# Side-chain substitutions in a nanobody against a bacterial N-acetyltransferase

The target was an N-acetyltransferase from a Tissierellia bacterium. The modelled binding site lay toward the C-terminal end of its chain, where a nanobody (VHH) met it through the CDR2 and CDR3 loops.

Target sequence: MKFVRGNYCIYVGYHESDNQAAIRYRDYKDGVKEVYDTVVKSQLSGQGIGKKLVAEMADLARDEGFKIYPTCPYAGKVMLGNPEYEDVLYLG

Starting nanobody: QVQLQESGGGLVMTGGSLRLSCAVSGRTDDNLFVAWFRQAPGKEREFVSGMFWNGPTTYSADSVKDRFTISRDKTKNTVYLQMNSLKPEDTAVYYCAAIRIGGGPLIKDPSSYNYWGQGTQVTVSS

Modelled complex:
């Protein structure tokens, strides 16, 4: 399974606008990106792809030096309270 | 749903210590975040320290992080704030607060919190 870093997203599939799974973000404030959407299509469900997208997003944040503000309910559920993501979370 | 009751406030001399308790009743789960706020006279409520009910991770304001420690005892359903090296500027009403985190929490913002205790007074005299 290959995760591709697109323009303001990380996805699995053919293209950033045509894919089977994606996590999407946008600029929030200096040094902080808002993760507002995480979608995994049903044909990929049950394979932990959503958690892997969040892990890939966290690695992007580490590589580029920003924090994640997870307004997407799914990303929030995976990241908040999880020590693995403490270093990349923006909580205000 | 969730009810909070603080205790342990009082009068203490500069340099002293106090331990606040927040009894948590009702439904608790992985998404409950419990925090202490304080409000000095004429000032806004400010974040002091907080932690997830089930997680080990804690968060503290820079002004207190070397002196205050938050902890919890799940068997007693209680969150504690150990306050050491107290200063007159720590004088305030201390509030226990909680929120169920679903996404987009700003843990330092009092308006993010759904559940509040009644507060306990801490007075640090010189």
């Amino acid at each position: 399974m290959k995760f591709v870093r697109g323009n303001y997203c990380i996805y699995v599939g053919y293209h950033e606008s045509d894919n089977q799974a994606a996590i999407r973000y946008r600029d929030y404030k200096d040094g902080v990106k808002e993760v507002y959407d995480t979608v995994v299509k049903s044909q990929l469900s049950g394979q932990g792809i959503g958690k892997k997208l969040v892990a890939e997003m966290a690695d992007l944040a580490r590589d580029e030096g920003f924090k994640i503000y997870p307004t997407c309910p799914y990303a929030g559920k995976v990241m908040l309270g999880n020590p693995e993501y403490e270093d990349v979370l923006y909580l205000g | 749903q969730v009810q909070l009751q603080e205790s342990g406030g009082g009068l203490v001399m500069t340099g002293g210590s106090l331990r606040l308790s927040c009894a948590v009743s009702g439904r608790t789960d992985d998404n409950l975040f419990v925090a202490w706020f304080r409000q000095a006279p004429g000032k806004e409520r400010e974040f002091v320290s907080g932690m997830f009910w089930n997680g080990p991770t804690t968060y503290s304001a820079d002004s207190v992080k070397d002196r205050f420690t938050i902890s919890r005892d799940k068997t007693k359903n209680t969150v504690y704030l150990q306050m050491n090296s107290l200063k007159p500027e720590d004088t305030a009403v201390y509030y226990c607060a909680a929120i169920r985190i679903g996404g987009g929490p700003l843990i330092k913002d009092p308006s993010s919190y759904n559940y509040w205790g009644q507060g306990t007074q801490v007075t640090v005299s010189s």

Every structure and every effect on binding described here came from computation, not from experiment.

The site combined target strand residues Y69 and P70, helical residues P73, P83 and E86, and loop segments including L80, G81 and L89 to G92. In the starting nanobody, F52, P56, T57 and Y59 made the main CDR2 contacts, and G104 to K108 made those of CDR3. Numbering is sequential along each chain and follows no antibody scheme. Each variant was built on, and compared with, the best design up to that point, called the reference.

## F52Y

My guess from the model was that F52Y greatly weakened binding. The nanobody's F52 had rested against target L80 and G81, whereas the variant could not be placed reliably on the target. Tyrosine adds only a hydroxyl, so this nonpolar patch may have lacked the room or a hydrogen-bonding partner for it.

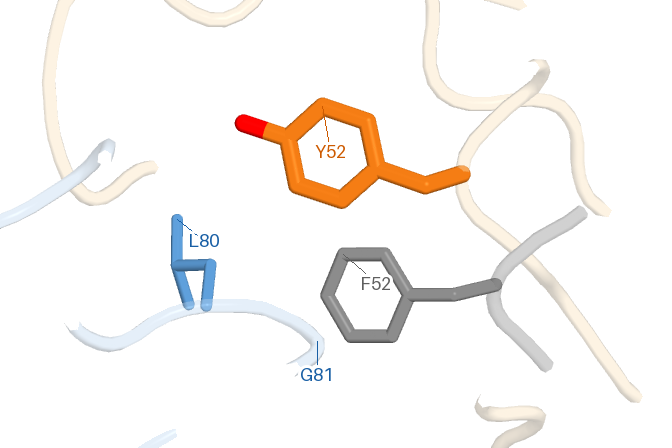
F52Y beside target L80 and G81, with the old side chain in gray, the new one in orange and target residues in blue. Here and below, any dashes link polar atoms that lie close in one sampled model; only those that persist from model to model count as bonds in the text.

## F52D + T57Y + L106Y

The predicted grip of the F52D + T57Y + L106Y variant loosened sharply. The original residues had met target L80 and G81 (F52), E86 (T57), and Y69 and Y90 (L106), and no dependable binding mode replaced that arrangement. A charged aspartate beside a leucine was a plausible liability, but its effect could not be separated from those of the bulky tyrosines.

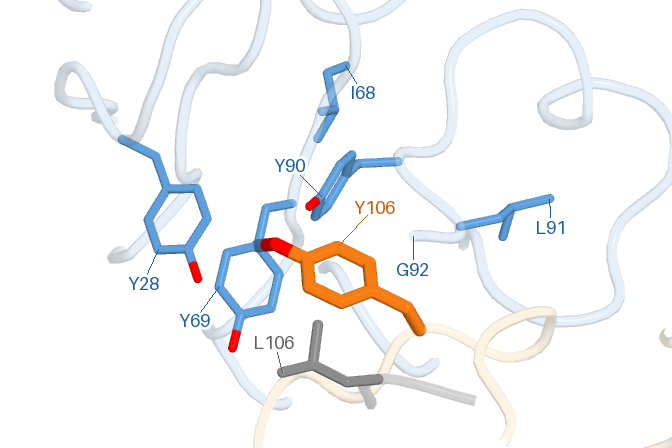
L106Y with nearby target residues, including Y69, Y90 and L91.

## Y59I

Y59I was likely a setback, according to the model. The nanobody's tyrosine had leaned on target L91, and with isoleucine the geometry of the complex became uncertain. Isoleucine is hydrophobic, but it is shorter and branches near the backbone, so it may not have reached the surface that the ring covered.

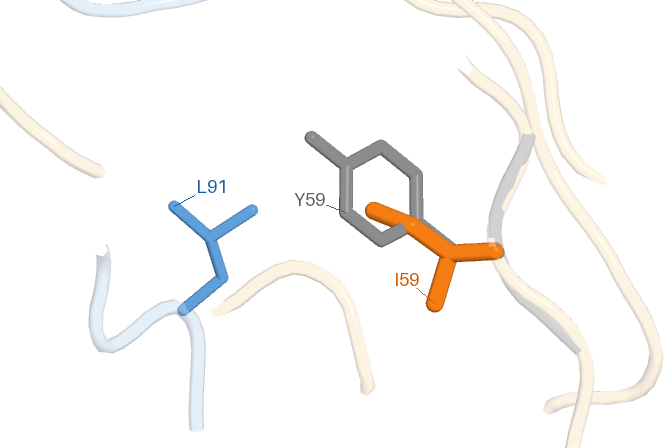
Y59I near target L91, with the variant laid onto the reference pose.

## P110S

I expected from the calculation that P110S left binding about unchanged. Neither proline nor serine at this CDR3 position kept a steady contact with the target, and the proline's rigidity seemed dispensable. The starting design remained the reference.

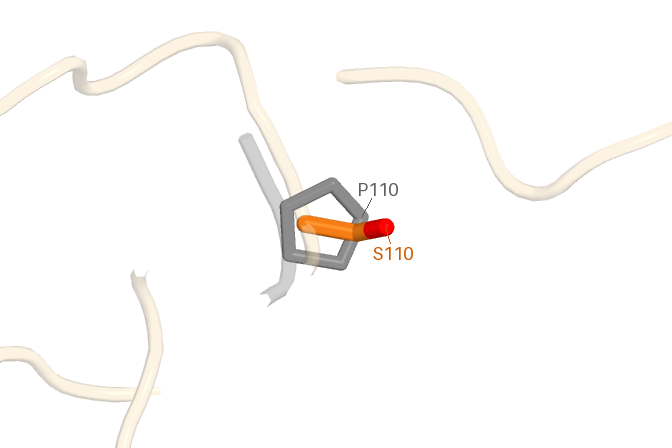
P110S, with no target residue close enough to be drawn.

## G55I + G104A + L106V

With G55I + G104A + L106V, the modelled hold on the target loosened. In the reference, nanobody G55 had grazed target G81, the G104 backbone had hydrogen-bonded to target Y69 and P70, and L106 had lain against target Y69 and Y90. The variant had no trustworthy placement. Crowding at either former glycine, or the shorter reach of valine, could have been responsible.

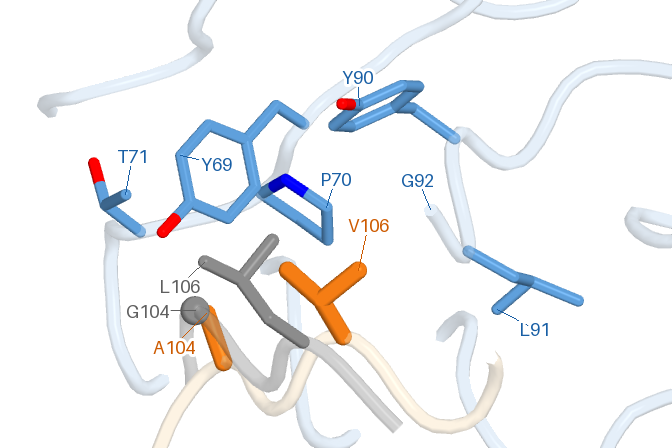
L106V and G104A with target Y69 to T71 and Y90 to G92.

## T57H + G102L + I107T

T57H + G102L + I107T was predicted to be a major setback. Nanobody T57 had contacted target E86, G102 had brushed target P73, and I107 had held target L91 through both packing and a backbone hydrogen bond. The variant's own contacts could not be assigned with confidence. It enlarged two residues and made a hydrophobic one more polar, and any of these changes might have hurt.

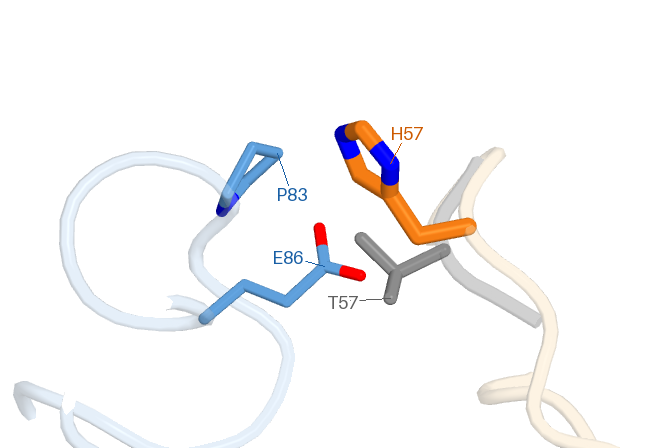
T57H near target P83 and E86, with the variant laid onto the reference pose.

## I101F

My reading of the prediction was that I101F strengthened binding. Isoleucine at this CDR3 position had only skimmed target L80, while phenylalanine settled against it. The nanobody's F52 also gained a contact with target L91. The broader ring probably covered more of L80, turning a marginal hydrophobic contact into a useful one. I101F was carried forward in the new reference.

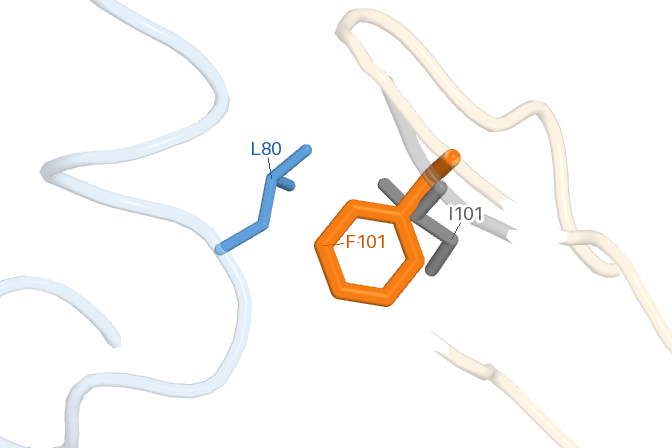
I101F beside target L80.

## I107V

The computed grip of the I107V variant loosened. Valine kept the backbone-to-backbone hydrogen bond with target L91 but lost the packing that isoleucine had made against that residue. The side chains differ by just one carbon, which suggested that this position contributed through its reach as well as its backbone.

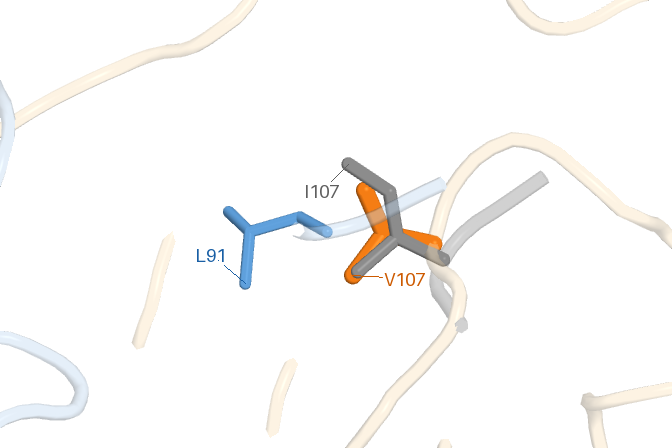
I107V beside target L91.

## F52I

F52I was likely a step backward for predicted binding. Phenylalanine had spanned target L80, G81 and L91, whereas isoleucine reached only L80. Its CDR2 neighbors rearranged: T57 traded its packing against target E86 for contact with target G81, including a hydrogen bond, and Y59 picked up target L80. These new contacts apparently did not make up for the lost ones.

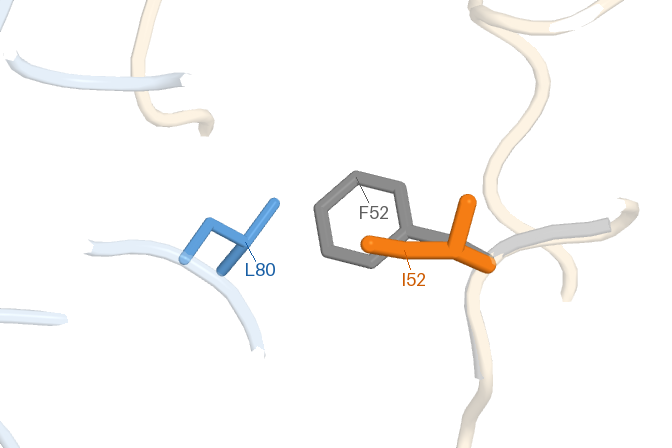
F52I beside target L80, with the old binder laid onto the new pose.

## G102K + G103P + K108R

My guess, based on the model, was that G102K + G103P + K108R strengthened binding. Nanobody G103 had made only glancing contacts, but proline nestled against target T71, C72 and P73. K108 had by then been only lightly engaged, while arginine lay against target G92 and hydrogen-bonded to its backbone. K102 merely grazed target L80. Elsewhere, F52 gained target L89, F101 gained target G81, and the T57 backbone formed a hydrogen bond to target E86.

Proline may have both filled space and stiffened a glycine-rich loop, and arginine offers more hydrogen-bond donors than lysine. No substitution was tested alone, so the credit belonged to the set. All three joined I101F in the reference.

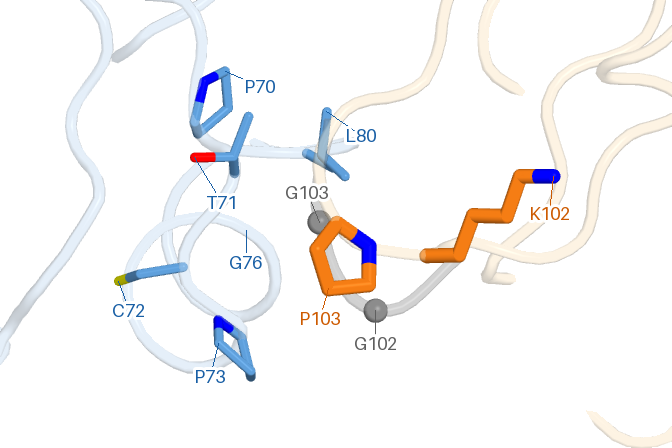
G103P and G102K with target P70 to P73, G76 and L80.

## G104L

The predicted grip of the G104L variant slackened severely. The glycine's backbone had hydrogen-bonded to target Y69 and P70, and with leucine no reliable complex emerged. Glycine allows close approach and backbone angles that other residues resist, and either property could have mattered here. The earlier variant containing G104A was consistent with this.

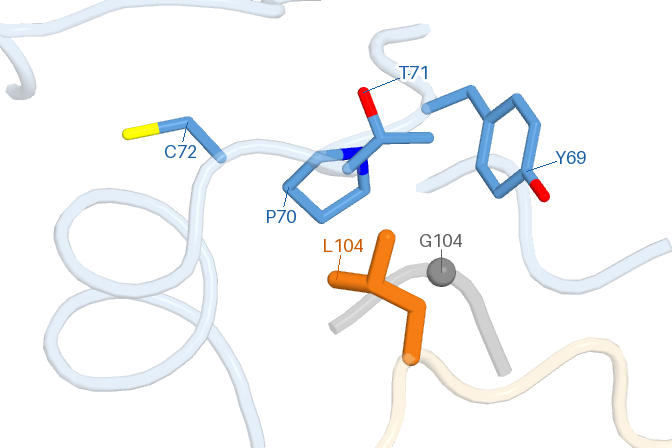
G104L with target Y69, P70, T71 and C72.

## F52M + P56G + P103F

F52M + P56G + P103F was likely a large setback in the model. Nanobody F52 had covered target L80, G81, L89 and L91, P56 had met target P83, and P103 had fitted against target T71 to P73. The variant's position on the target was unresolved. Replacing both prolines may have relaxed the loops while the ring at 52 was also lost, but the causes could not be separated.

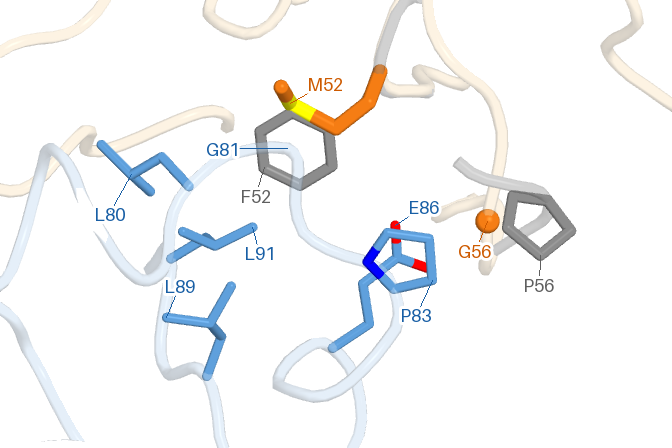
F52M and P56G near target residues including L80, G81, P83 and L91, with the variant laid onto the reference pose.

## T57V

I took the calculation to mean that T57V greatly weakened binding. Threonine had hydrogen-bonded to target E86 through both its backbone and its side chain. Valine touched target P83 and E86 but made neither bond. Nanobody F52 also lost target L89 and L91, and F101 lost target G81, although P105 gained target L91. Valine is nearly threonine's shape with a methyl in place of the hydroxyl, so the polar link probably helped seat the surrounding interface.

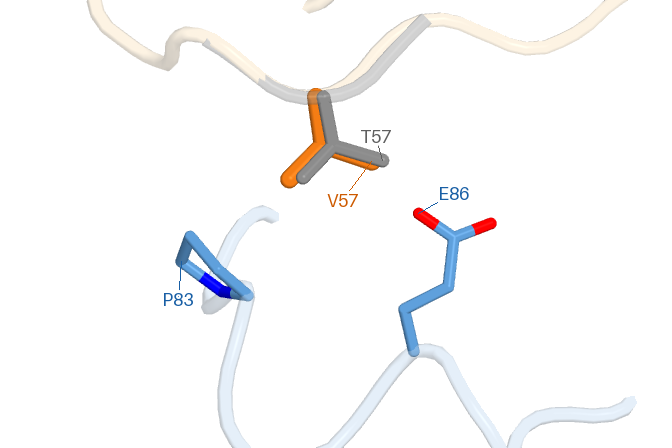
T57V with target P83 and E86, with the old binder laid onto the new pose.

## Y59F

The modelled hold of the Y59F variant loosened. Both rings sat against target L91, so the contacts did not explain the difference. Together with Y59I, the result hinted that hydrophobicity alone was not enough here and that the tyrosine hydroxyl had some role.

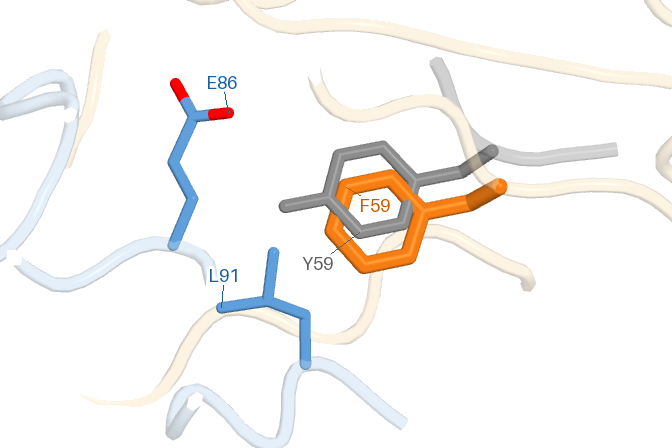
Y59F with target E86 and L91.

## I99F

I99F was likely an improvement in predicted binding. Neither residue at this CDR3 position touched the target consistently, so the contacts offered no explanation. An indirect effect on the loop's shape was possible but not shown. I99F was added to the reference.

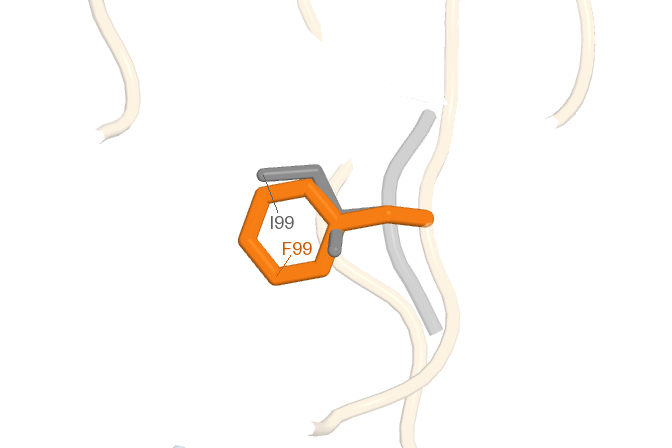
I99F, with no target residue near enough to be drawn.

## N31D + P56G + R100H

My expectation from the model was that N31D + P56G + R100H weakened binding substantially. Nanobody positions 31 and 100 had no lasting target contact before or after, while glycine at 56 gave up the proline's contact with target P83. The nanobody shifted: F52 lost target G81 and L91, and T57 lost a hydrogen bond to target E86. New contacts from Y59 to the target L80 backbone and from L106 to target Y90 and L91 seemed not to compensate. P56G was the most direct suspect, though it was never isolated.

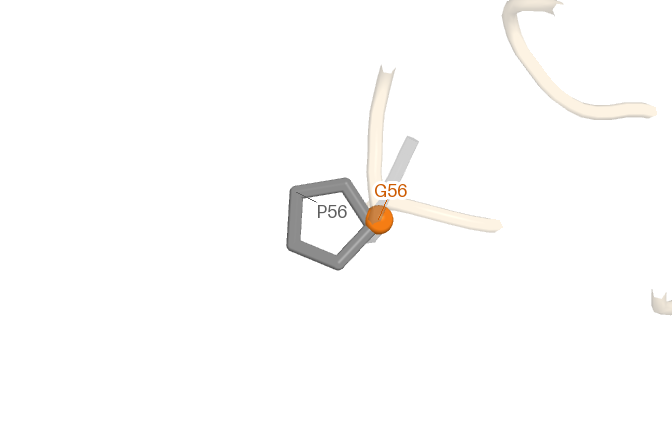
P56G, with the old binder laid onto the new pose and no target residue close enough to be drawn.

## F52M

The computed grip of the F52M variant loosened drastically. Methionine retained target L80 but not G81 or L91, and the nanobody moved. Its P56 left target P83, T57 switched from target E86 to G81, and F33 came against target L80. A flexible hydrophobic chain apparently could not hold CDR2 in position as the flat ring had.

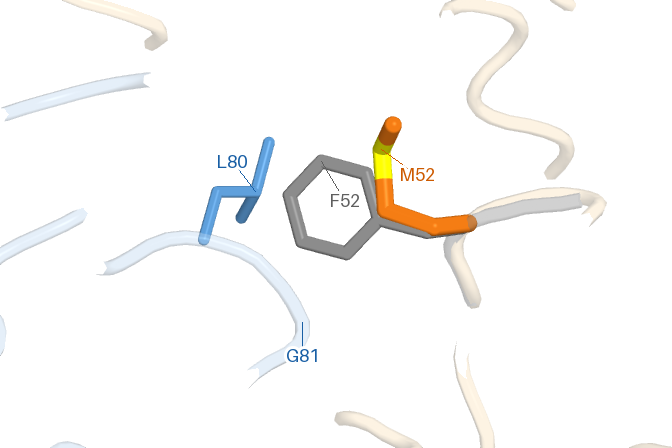
F52M with target L80 and G81, with the old binder laid onto the new pose.

## N31D + F52M + P110S

N31D + F52M + P110S was predicted to be a serious setback. Nanobody positions 31 and 110 remained without steady target contacts, and methionine again kept only target L80. The binding mode shifted much as before, with P56 leaving target P83 and T57 exchanging target E86 for G81. F52M alone had produced a similar loss, so it was probably sufficient to explain this one.

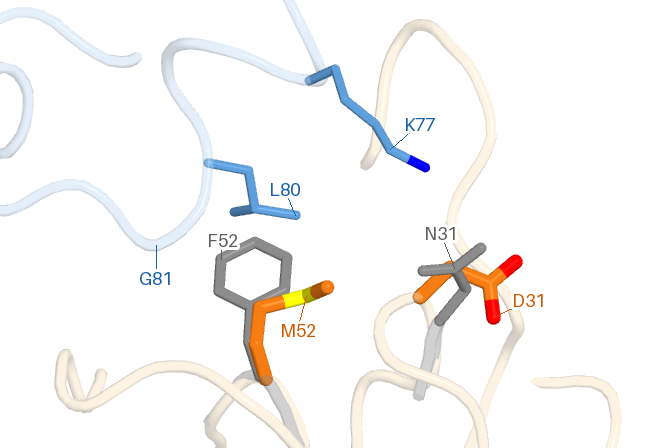
F52M and N31D with target K77, L80 and G81, with the old binder laid onto the new pose.

## P105V

My guess from the prediction was that P105V left binding about the same. Proline had pressed against target L80, whereas valine only brushed target Y69, L80 and L91, and nanobody P56 lost target P83. The contacts did not reveal why these losses cost so little. The substitution was not carried forward.

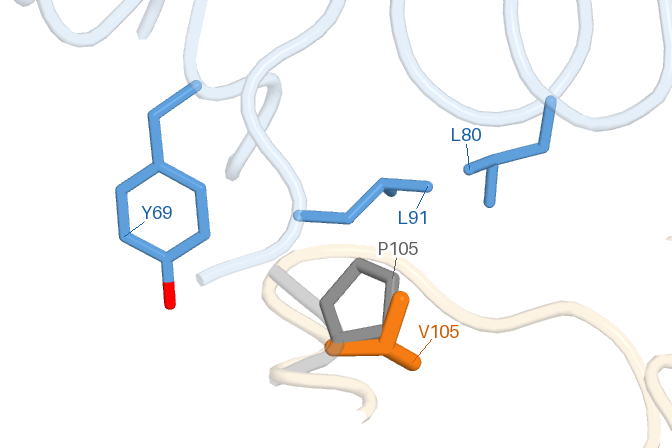
P105V with target Y69, L80 and L91.

## The final design: I99F + I101F + G102K + G103P + K108R

The best design overall carried these five substitutions, all in CDR3. It was predicted to bind far better than the starting nanobody, and its interface was modelled with confidence.

Final nanobody: QVQLQESGGGLVMTGGSLRLSCAVSGRTDDNLFVAWFRQAPGKEREFVSGMFWNGPTTYSADSVKDRFTISRDKTKNTVYLQMNSLKPEDTAVYYCAAFRFKPGPLIRDPSSYNYWGQGTQVTVSS

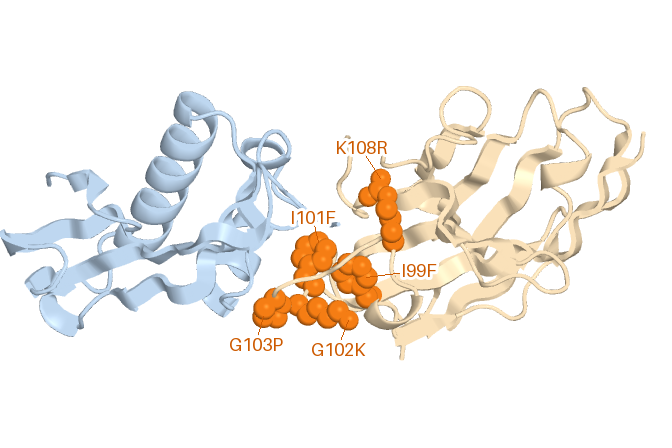
The whole final complex, with the target in pale blue, the nanobody in pale orange and the side chains that differ from the start as orange spheres.

## What this target wanted from a binder

The predictions favored well-fitted hydrophobic cover over target L80, G81 and L91. On the nanobody, that meant phenylalanine at 52 and 101, tyrosine at 59 and isoleucine at 107. Shape appeared to matter as much as hydrophobicity, since tyrosine, isoleucine and methionine each fell short of phenylalanine at 52.

Around that patch, the predictions favored specific polar links: threonine at 57 for target E86, glycine at 104 for backbone bonds to target Y69 and P70, and the backbone of 107 paired with target L91. Proline at 103, against target T71 to P73, and arginine at 108, against target G92, were favored as a set with lysine at 102. Proline at 56 seemed worth keeping, and phenylalanine at 99 helped without steady contact. Positions 105 and 110 tolerated valine and serine, respectively.

The models argued against adding bulk at 104, removing the hydroxyl at 57 or 59, shortening 107, or replacing F52. Even conservative substitutions at these established contacts lowered predicted binding, while the gains came from larger side chains at CDR3 positions that had been touching the target lightly or hardly at all.